# Antibody mutations at the interface with an AsnC family regulator

The target is an AsnC family transcriptional regulator from Rhodobacterales.

Target sequence: MSTPLFIQLRCKPGTTYRVAEEIALREIHSELYSTSGDYDLLMKLYVPEGEDVGKFINEQILDIPDIEHSFTTLTFKAF

Starting antibody Fv, with each chain numbered sequentially: VH: QVQLVESGPGRVKPSQTLSLTCTVSGDSVNYKQYYWNWIRQPAGKELEWIGRINYTGRTHYNPSLKSRVTISVDRSKNEFSLTLNSVTAADTAVYFCGREDYSIGLDYWGQGTLVTVSS VL: AIQMTQSPSTLSASVGDRVTITCRASQDIYDLLAWYQQKPGKAPKLLIYDANNLYSGVPTRFSGSGSGTEFTLTISSLQPDDFASYYCQQEKALSTFGRGTKVEIK

Modelled complex:
Amino acid sequence: MSTPLFIQLRCKPGTTYRVAEEIALREIHSELYSTSGDYDLLMKLYVPEGEDVGKFINEQILDIPDIEHSFTTLTFKAF
Amino acid sequence: QVQLVESGPGRVKPSQTLSLTCTVSGDSVNYKQYYWNWIRQPAGKELEWIGRINYTGRTHYNPSLKSRVTISVDRSKNEFSLTLNSVTAADTAVYFCGREDYSIGLDYWGQGTLVTVSS
Amino acid sequence: AIQMTQSPSTLSASVGDRVTITCRASQDIYDLLAWYQQKPGKAPKLLIYDANNLYSGVPTRFSGSGSGTEFTLTISSLQPDDFASYYCQQEKALSTFGRGTKVEIK
């Protein structure tokens, strides 16, 4: 059973486009948006079955320069 | 002072493998901020991006070359390398290595090395 | 792949002229556009990044403008050292370069 994760990213000022492009090249997200508020990007993704979610995020996303903060929302059930 | 120096054979026979190494001094291939790039330029022609690698070993390749190219990093020697398989005369070019600062672009380039593909 | 159309291919100018070079992308690349100068037998040198930011040590007579799909490099008063080839590069997706503009002495 696979439900999505949502990750909000705050980028250093002026770097949001570059971070978004790097995420796009990595092809690990299903959706990616720029957003208002405390964060700059909202990403929807699926972690491969059997993977450690925290390790996956750290290795596949958080090695990108200029990400200052991230916030992950796990989901349990789609309606 | 950051310096990048390309090294490798100046001549490669058709169908063989081209191998080049970029030696980095004054900086580290392990820094998160950088992608390490290969770019080539045939005589009198346009620049062609080949690909790049970062400190984790993540690579991106030009789709037109992807089936033949491998870029790797040697952390202990502070080097990164290009391998291009099955070369033809069309692969004759000056090959440059370059440092890509993530926030800026290709801000340091090597001097370039000419590789000629001929019998 | 994102196509970069650069114009003109060759430009003849005199010292003191205002020179304008244009680069057009086949799709929106935001401001992810760089400009390089290359002299014969040398590696390119970065001039402008993110469309309009002057790289450290580059003379202020160089400037960049544009966003989206249309970009311009301007040399406000051409100097003898500025006779060279100029290339744009997009960095939105799997980098591509323009074909170059050779600036020649008139």
């Amino acid at each position: 059973m696979s439900t999505p994760l949502f990750i909000q990213l705050r980028c250093k000022p002026g770097t949001t486009y570059r971070v978004a492009e790097e995420i796009a090249l990595r092809e690990i997200h299903s959706e990616l948006y720029s957003t208002s508020g405390d964060y700059d990007l909202l990403m929807k993704l699926y972690v491969p079955e059997g993977e450690d979610v925290g390790k996956f995020i750290n290795e596949q996303i958080l090695d990108i320069p200029d990400i200052e903060h991230s916030f992950t929302t796990l989901t349990f059930k789609a309606f | 002072q950051v310096q990048l120096v390309e090294s490798g054979p100046g001549r490669v026979k058709p169908s063989q493998t081209l191998s080049l190494t970029c030696t980095v001094s004054g900086d580290s291939v392990n820094y998160k901020q950088y992608y390490w790039n290969w770019i080539r330029q045939p005589a009198g022609k346009e620049l062609e991006w080949i690909g790049r690698i970062n400190y984790t070993g993540r690579t991106h390749y030009n789709p037109s070359l992807k089936s033949r190219v491998t870029i790797s990093v040697d952390r202990s020697k502070n080097e990164f390398s290009l391998t291009l398989n099955s070369v033809t005369a069309a692969d004759t070019a000056v090959y440059f290595c370059g440092r890509e600062d993530y926030s800026i672009g290709l801000d340091y380039w090597g001097q370039g090395t000419l590789v000629t593909v001929s019998s | 792949a994102i196509q970069m159309t650069q114009s003109p291919s060759t430009l003849s100018a005199s010292v003191g002229d205002r020179v304008t070079i244009t680069c057009r992308a086949s799709q929106d690349i935001y401001d992810l556009l760089a400009w390089y100068q290359q002299k014969p037998g040398k590696a390119p040198k970065l001039l402008i990044y993110d469309a309009n930011n002057l790289y450290s040590g580059v003379p202020t007579r160089f400037s960049g403008s544009g966003s989206g799909t249309e970009f311009t490099l301007t040399i406000s008063s051409l100097q003898p050292d500025d006779f060279a080839s100029y290339y744009c590069q997009q960095e939105k997706a799997l980098s591509t370069f323009g074909r170059g503009t050779k600036v020649e002495i008139k």

All structures and binding effects here are model predictions, and experiments might show something different.

## 1. Heavy-chain Y55V + light-chain A93Q

Introduced together, heavy-chain Y55V + light-chain A93Q are a predicted setback for binding, so the starting design remains the parent, the best design so far and the base for the next variant. Heavy-chain Tyr55 originally rests against target Asp63, while light-chain Ala93 grazes target Leu25. The variant cannot be placed reliably on the target, and neither mutation can be blamed alone.

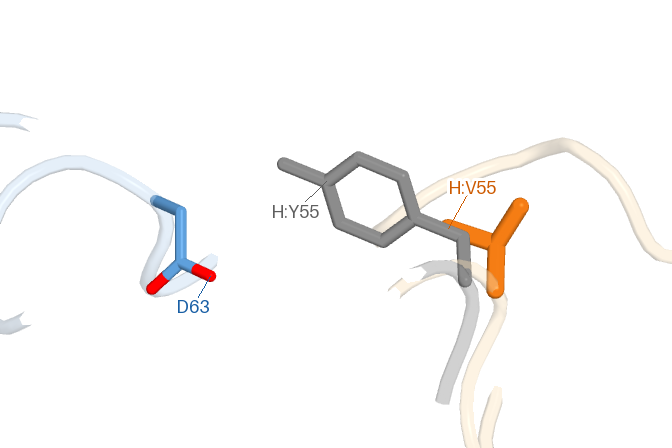
Heavy-chain Y55V beside target Asp63, with the old side chain gray, the new one orange and the target blue. Throughout, dashed lines are the polar contacts of just the one model drawn; the description keeps to bonds found in a majority of the models.

## 2. Heavy-chain Y35Q

With heavy-chain Y35Q, predicted binding stays about level with the parent, which is kept. Tyr35 lies against target Glu22 and hydrogen-bonds to it, whereas glutamine hardly reaches it. That hydrogen bond appears dispensable in this setting.

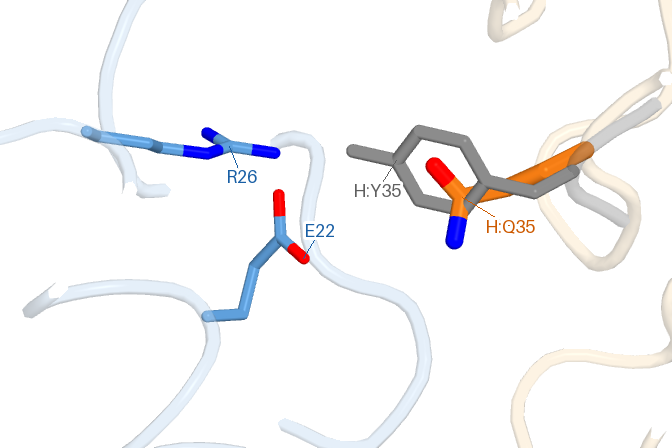
Heavy-chain Y35Q with target Glu22 and Arg26.

## 3. Heavy-chain K32M + light-chain D31V

The predicted binding outlook for heavy-chain K32M + light-chain D31V is negative, and both are dropped. In the parent, heavy-chain Lys32 hydrogen-bonds to the backbone of target Leu62 and touches Asp63 and Pro65; light-chain Asp31 has no stable target contact. Methionine cannot donate that bond, which may matter, but the mutations are paired and the new geometry is uncertain.

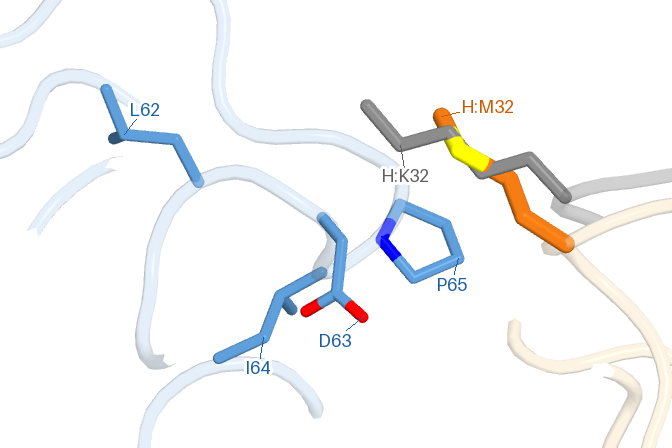
Heavy-chain K32M with target Leu62, Asp63, Ile64 and Pro65.

## 4. Heavy-chain H60F + light-chain K92R

We would expect heavy-chain H60F + light-chain K92R to bind more strongly than the parent, and both are carried forward. In CDR-H2, Phe60 keeps histidine's contact with target Leu25 and extends to Glu22. In CDR-L3, Arg92 adds a salt bridge to target Glu21, which also gains a hydrogen bond from light-chain Tyr30. Broader packing, charge pairing or both could account for the gain.

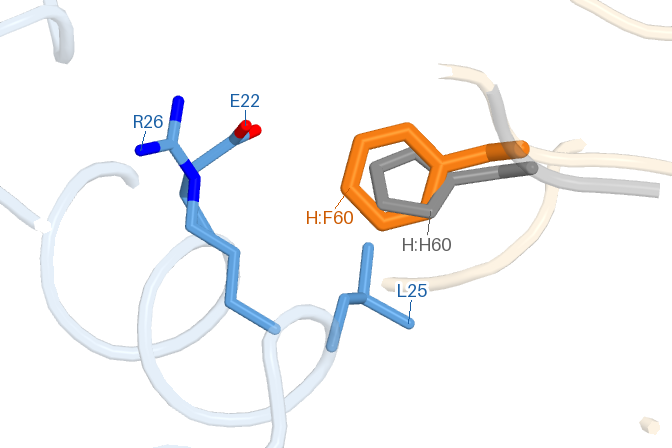
Heavy-chain H60F with target Glu22, Leu25 and Arg26.

## 5. Heavy-chain S103R

For heavy-chain S103R, computed binding strength shrinks sharply, and the parent stands. Ser103 in CDR-H3 hydrogen-bonds to target Asp66, but no dependable arrangement emerges for arginine. Although it might seem a natural partner for aspartate, its bulk and positive charge may be unwelcome near target Lys12 and Arg18.

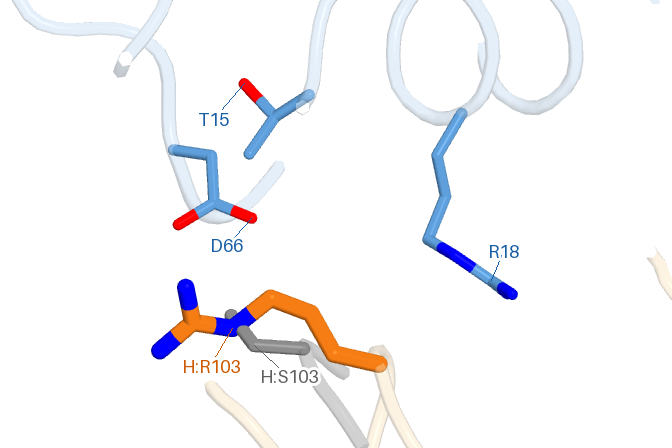
Heavy-chain S103R with target Thr15, Arg18 and Asp66.

## 6. Heavy-chain Y102L + light-chain L32G

In this binder, heavy-chain Y102L + light-chain L32G is a large predicted setback and is discarded. Heavy-chain Tyr102 nestles among target Arg18, Glu22, Ile64 and Pro65, while light-chain Leu32 also leans on Arg18. Shrinking both side chains plausibly strips away central packing, although the variant's own contacts are unresolved.

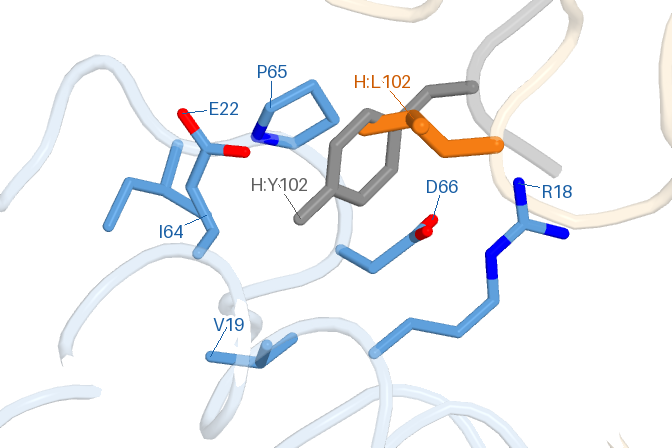
Heavy-chain Y102L among target Arg18, Val19, Glu22, Ile64, Pro65 and Asp66.

## 7. Heavy-chain F60L

With heavy-chain F60L, modelled binding deteriorates relative to the parent, so Phe60 stays. Its ring spans target Glu22 and Leu25, whereas leucine only brushes Leu25. Heavy-chain Tyr35 also shifts its packing from target Glu22 to Pro65. Hydrophobicity alone seems insufficient here without the reach of a broad ring.

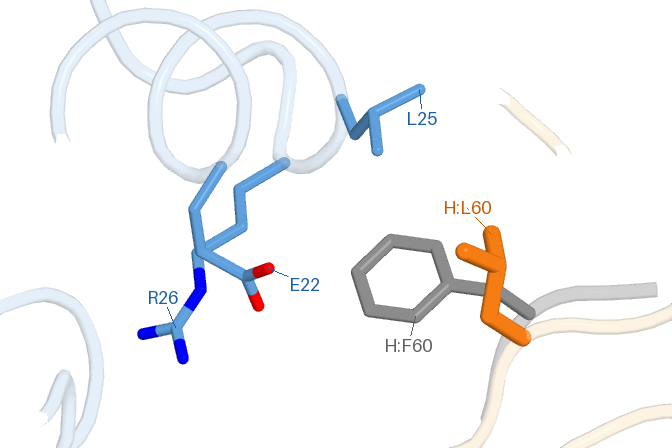
Heavy-chain F60L with target Glu22, Leu25 and Arg26.

## 8. Heavy-chain S103D

The computed binding outlook for heavy-chain S103D is positive, and this variant becomes the parent. Serine's hydrogen bond to target Asp66 gives way to salt bridges with target Lys12 and Arg18. These attractions apparently outweigh both the like charge of nearby Asp66 and the loss of the bridge between heavy-chain Arg52 and target Glu22.

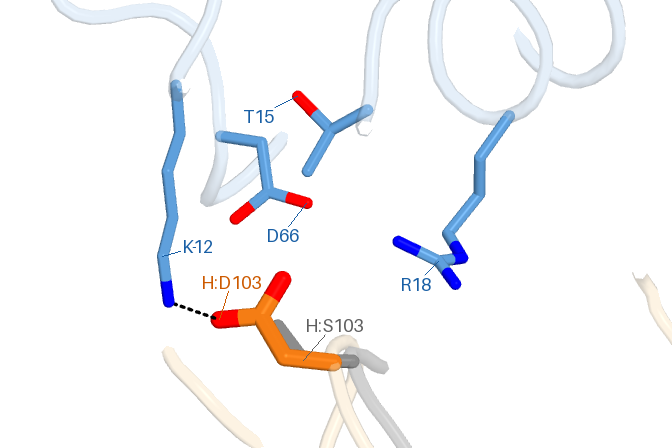
Heavy-chain S103D with target Lys12, Thr15, Arg18 and Asp66.

## 9. Heavy-chain Y102F

Heavy-chain Y102F is expected to bind on par with the parent and is not adopted. Phenylalanine gives up the hydrogen bond to target Glu22 but preserves the ring's packing and adds target Val19, while neighbouring salt bridges rearrange. The ring probably matters more than its hydroxyl.

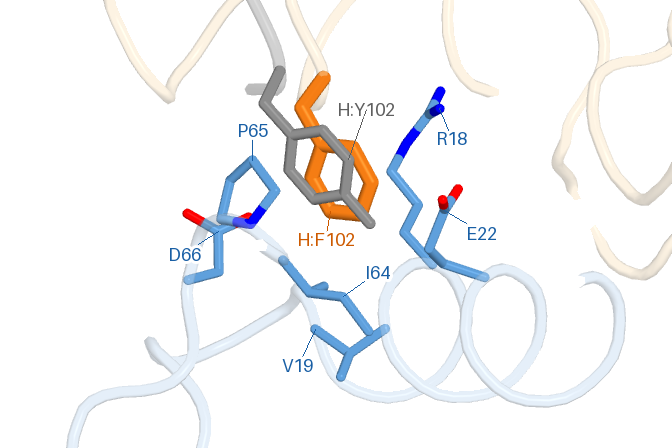
Heavy-chain Y102F among target Arg18, Val19, Glu22, Ile64, Pro65 and Asp66.

## 10. Light-chain L32F

For light-chain L32F, predicted binding strength grows, and the mutation is kept. Leu32 in CDR-L1 touches target Arg18; phenylalanine covers both Arg18 and Tyr17. The wider contact along this helix likely explains the gain, even though heavy-chain Asp103 loses its salt bridge to target Arg18.

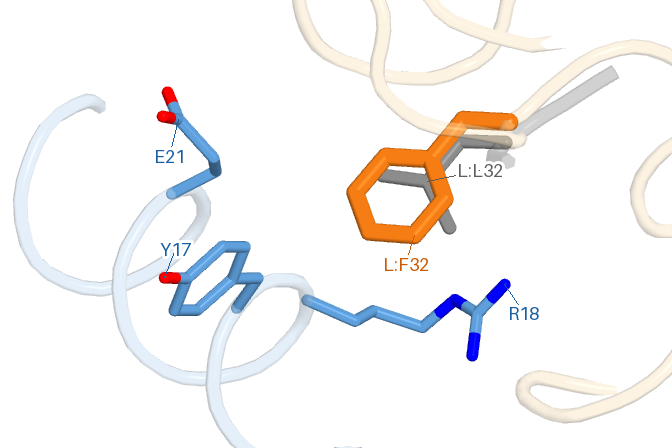
Light-chain L32F with target Tyr17, Arg18 and Glu21.

## 11. Heavy-chain F60Y

Introduced into this parent, heavy-chain F60Y is predicted to be neutral for binding, and Phe60 is retained. Tyrosine still rests on target Leu25 but exchanges packing against Glu22 and Arg26 for hydrogen bonds to them. Such bonds may bring little net benefit because polar groups must first shed water.

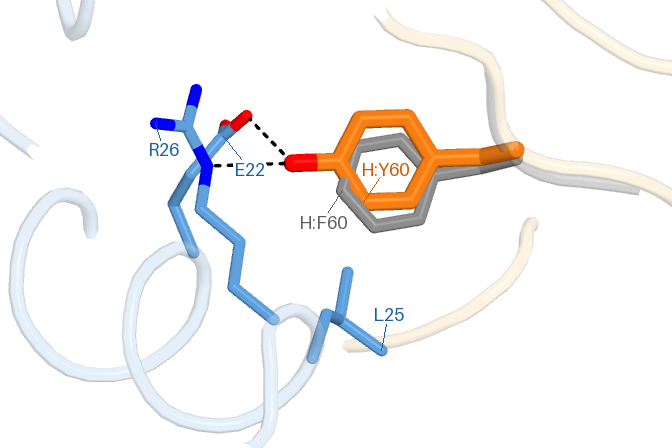
Heavy-chain F60Y with target Glu22, Leu25 and Arg26.

## 12. Heavy-chain Y55N

With heavy-chain Y55N, computed binding is essentially unchanged, and the parent is kept. Asparagine loses tyrosine's contact with target Asp63, and the salt bridge from heavy-chain Arg58 to Asp63 disappears too. Neither interaction seems essential.

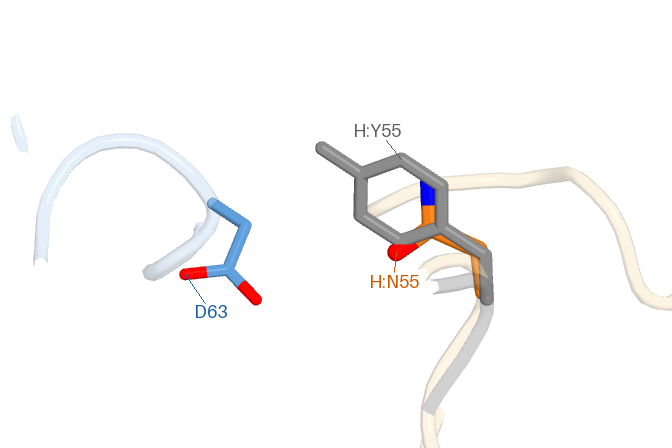
Heavy-chain Y55N beside target Asp63.

## 13. Heavy-chain Y35H + F60Y

The modelled binding outlook for heavy-chain Y35H + F60Y is negative, and the pair is set aside. Tyr60 again hydrogen-bonds to target Glu22 and Arg26, but His35 scarcely meets Glu22, and heavy-chain Tyr102 loses its hold on that residue. Since F60Y alone is neutral, suspicion falls on histidine or the combination. Lost Tyr35 contacts are an incomplete explanation, because Y35Q is tolerated in an earlier parent.

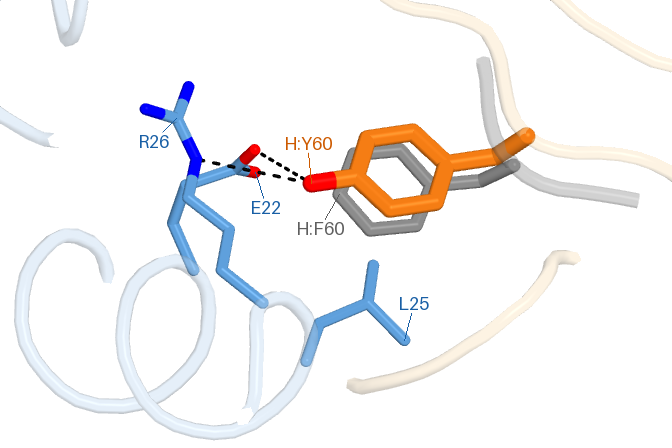
Heavy-chain F60Y in the paired variant, with target Glu22, Leu25 and Arg26.

## 14. Heavy-chain Y55K + D103H

We would expect heavy-chain Y55K + D103H to bind far more weakly than the parent, so neither is kept. Lys55 only skims target Asp63, where tyrosine sat snugly. His103 touches and hydrogen-bonds to target Asp66 but forfeits the salt bridge to Lys12. Given the tolerance for Y55N, removing the acid is the likelier cause, though lysine may contribute.

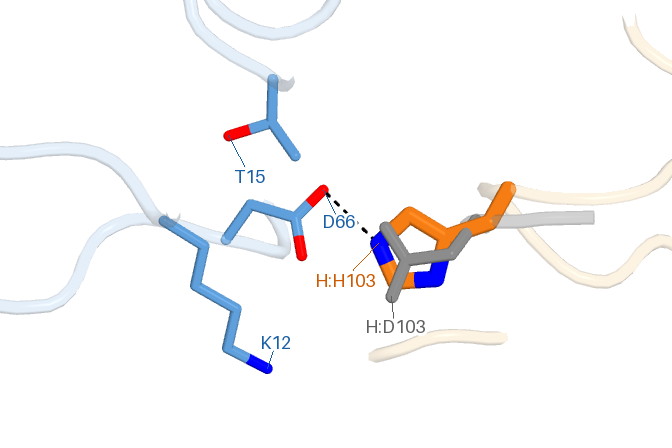
Heavy-chain D103H with target Lys12, Thr15 and Asp66.

## 15. Heavy-chain R58M

For heavy-chain R58M, modelled binding strength falls, and Arg58 stays. This CDR-H2 arginine hydrogen-bonds to target Gln60 and the Glu59 backbone and pairs with Asp63. Methionine keeps only the packing against target Arg26. The polar network appears to be worth more than relief from repulsion between the arginines.

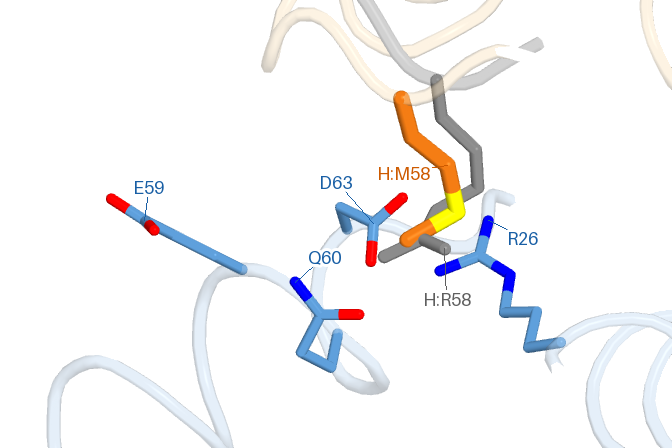
Heavy-chain R58M with target Arg26, Glu59, Gln60 and Asp63.

## 16. Heavy-chain F60Y + Y102F

Together, heavy-chain F60Y + Y102F make a neutral change in predicted binding, leaving the parent in place. Target Glu22 loses its hydrogen bond from position 102 and gains one from Tyr60. Heavy-chain Asp103 loses its bridge to target Lys12, perhaps offset by new ones from heavy-chain Arg52 to target Glu22 and light-chain Glu91 to target Arg18. Both sites seem to accept either ring.

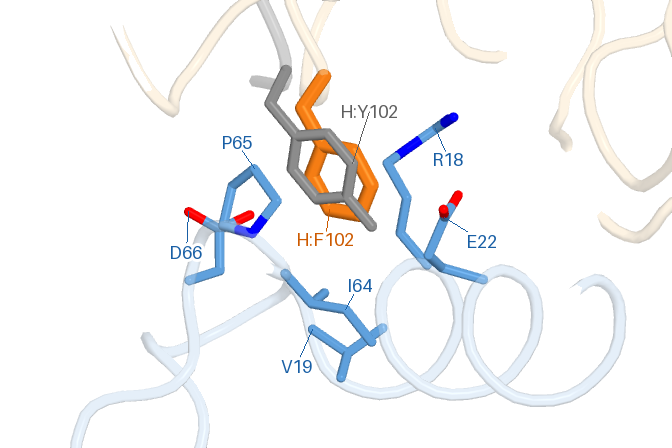
Heavy-chain Y102F in the paired variant, among target Arg18, Val19, Glu22, Ile64, Pro65 and Asp66.

## 17. Heavy-chain D103S

With the reversion heavy-chain D103S, predicted binding deteriorates greatly, so Asp103 remains. Serine loses the salt bridge to target Lys12 and finds no lasting partner, while heavy-chain Tyr35 and Tyr102 each give up some contact with target Glu22. The acid may both supply attraction and help seat its loop.

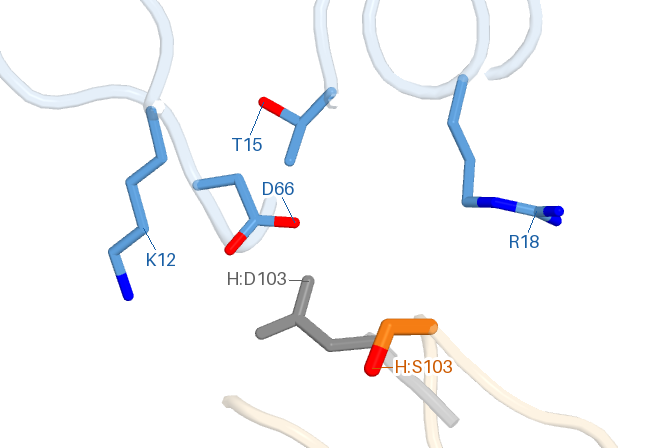
Heavy-chain D103S with target Lys12, Thr15, Arg18 and Asp66.

## 18. Heavy-chain K32R + light-chain R92K

The predicted binding outlook for heavy-chain K32R + light-chain R92K is positive, and both are adopted. Where heavy-chain Lys32 hydrogen-bonds to the target backbone at Leu62, arginine also engages it at Ile64, Pro65 and Ile67. Light-chain Lys92 still touches target Glu21 but lacks the salt bridge. Arginine's broad guanidinium group suits a loop rich in carbonyls and is the plausible source of the gain, though it is not tested alone.

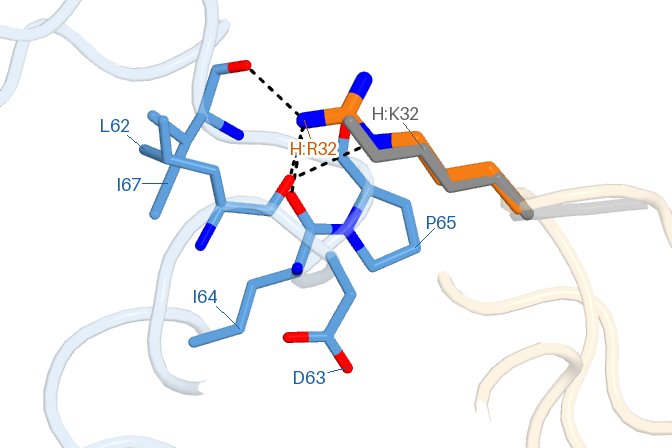
Heavy-chain K32R with target Leu62, Asp63, Ile64, Pro65 and Ile67.

## The final design

Variant 18 is the best overall and is predicted to bind far better than the starting design. It carries heavy-chain K32R + H60F + S103D and light-chain L32F, with light-chain position 92 back at lysine.

Final sequence: VH: QVQLVESGPGRVKPSQTLSLTCTVSGDSVNYRQYYWNWIRQPAGKELEWIGRINYTGRTFYNPSLKSRVTISVDRSKNEFSLTLNSVTAADTAVYFCGREDYDIGLDYWGQGTLVTVSS VL: AIQMTQSPSTLSASVGDRVTITCRASQDIYDFLAWYQQKPGKAPKLLIYDANNLYSGVPTRFSGSGSGTEFTLTISSLQPDDFASYYCQQEKALSTFGRGTKVEIK

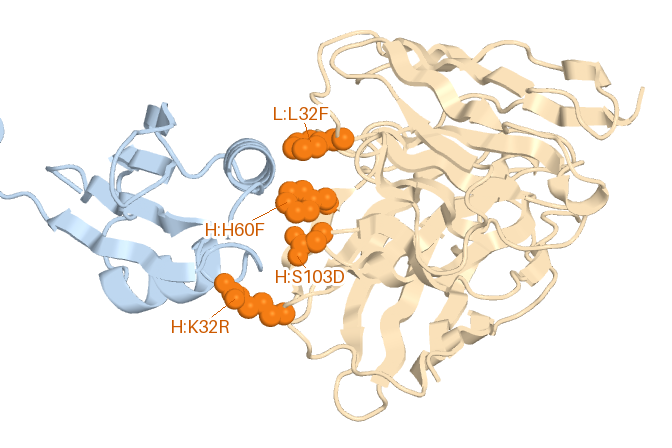
The final complex, with the target pale blue, the binder pale orange and side chains that differ from the start as orange spheres.

## What this target wants from a binder

The predictions favor aromatic side chains along the target helix from Tyr17 to Arg26: phenylalanine at light-chain 32, and phenylalanine or tyrosine at heavy-chain 60 and 102. Around this core, they favor heavy-chain Asp103 facing target Lys12 and heavy-chain Arg58 reaching target Glu59, Gln60 and Asp63. A hydrogen-bond donor at heavy-chain 32, preferably arginine, appears to suit the target backbone from Leu62 to Ile67, although that evidence comes from paired mutations.

On the heavy chain, the predictions argue against leucine at 60, methionine at 58 and serine or arginine at 103. Paired variants also cast doubt on histidine at 35 or 103 and leucine at 102. Heavy-chain 35 and 55 offer some latitude, accepting glutamine and asparagine respectively, so the priority is to preserve the aromatic core and the charged side chains around it.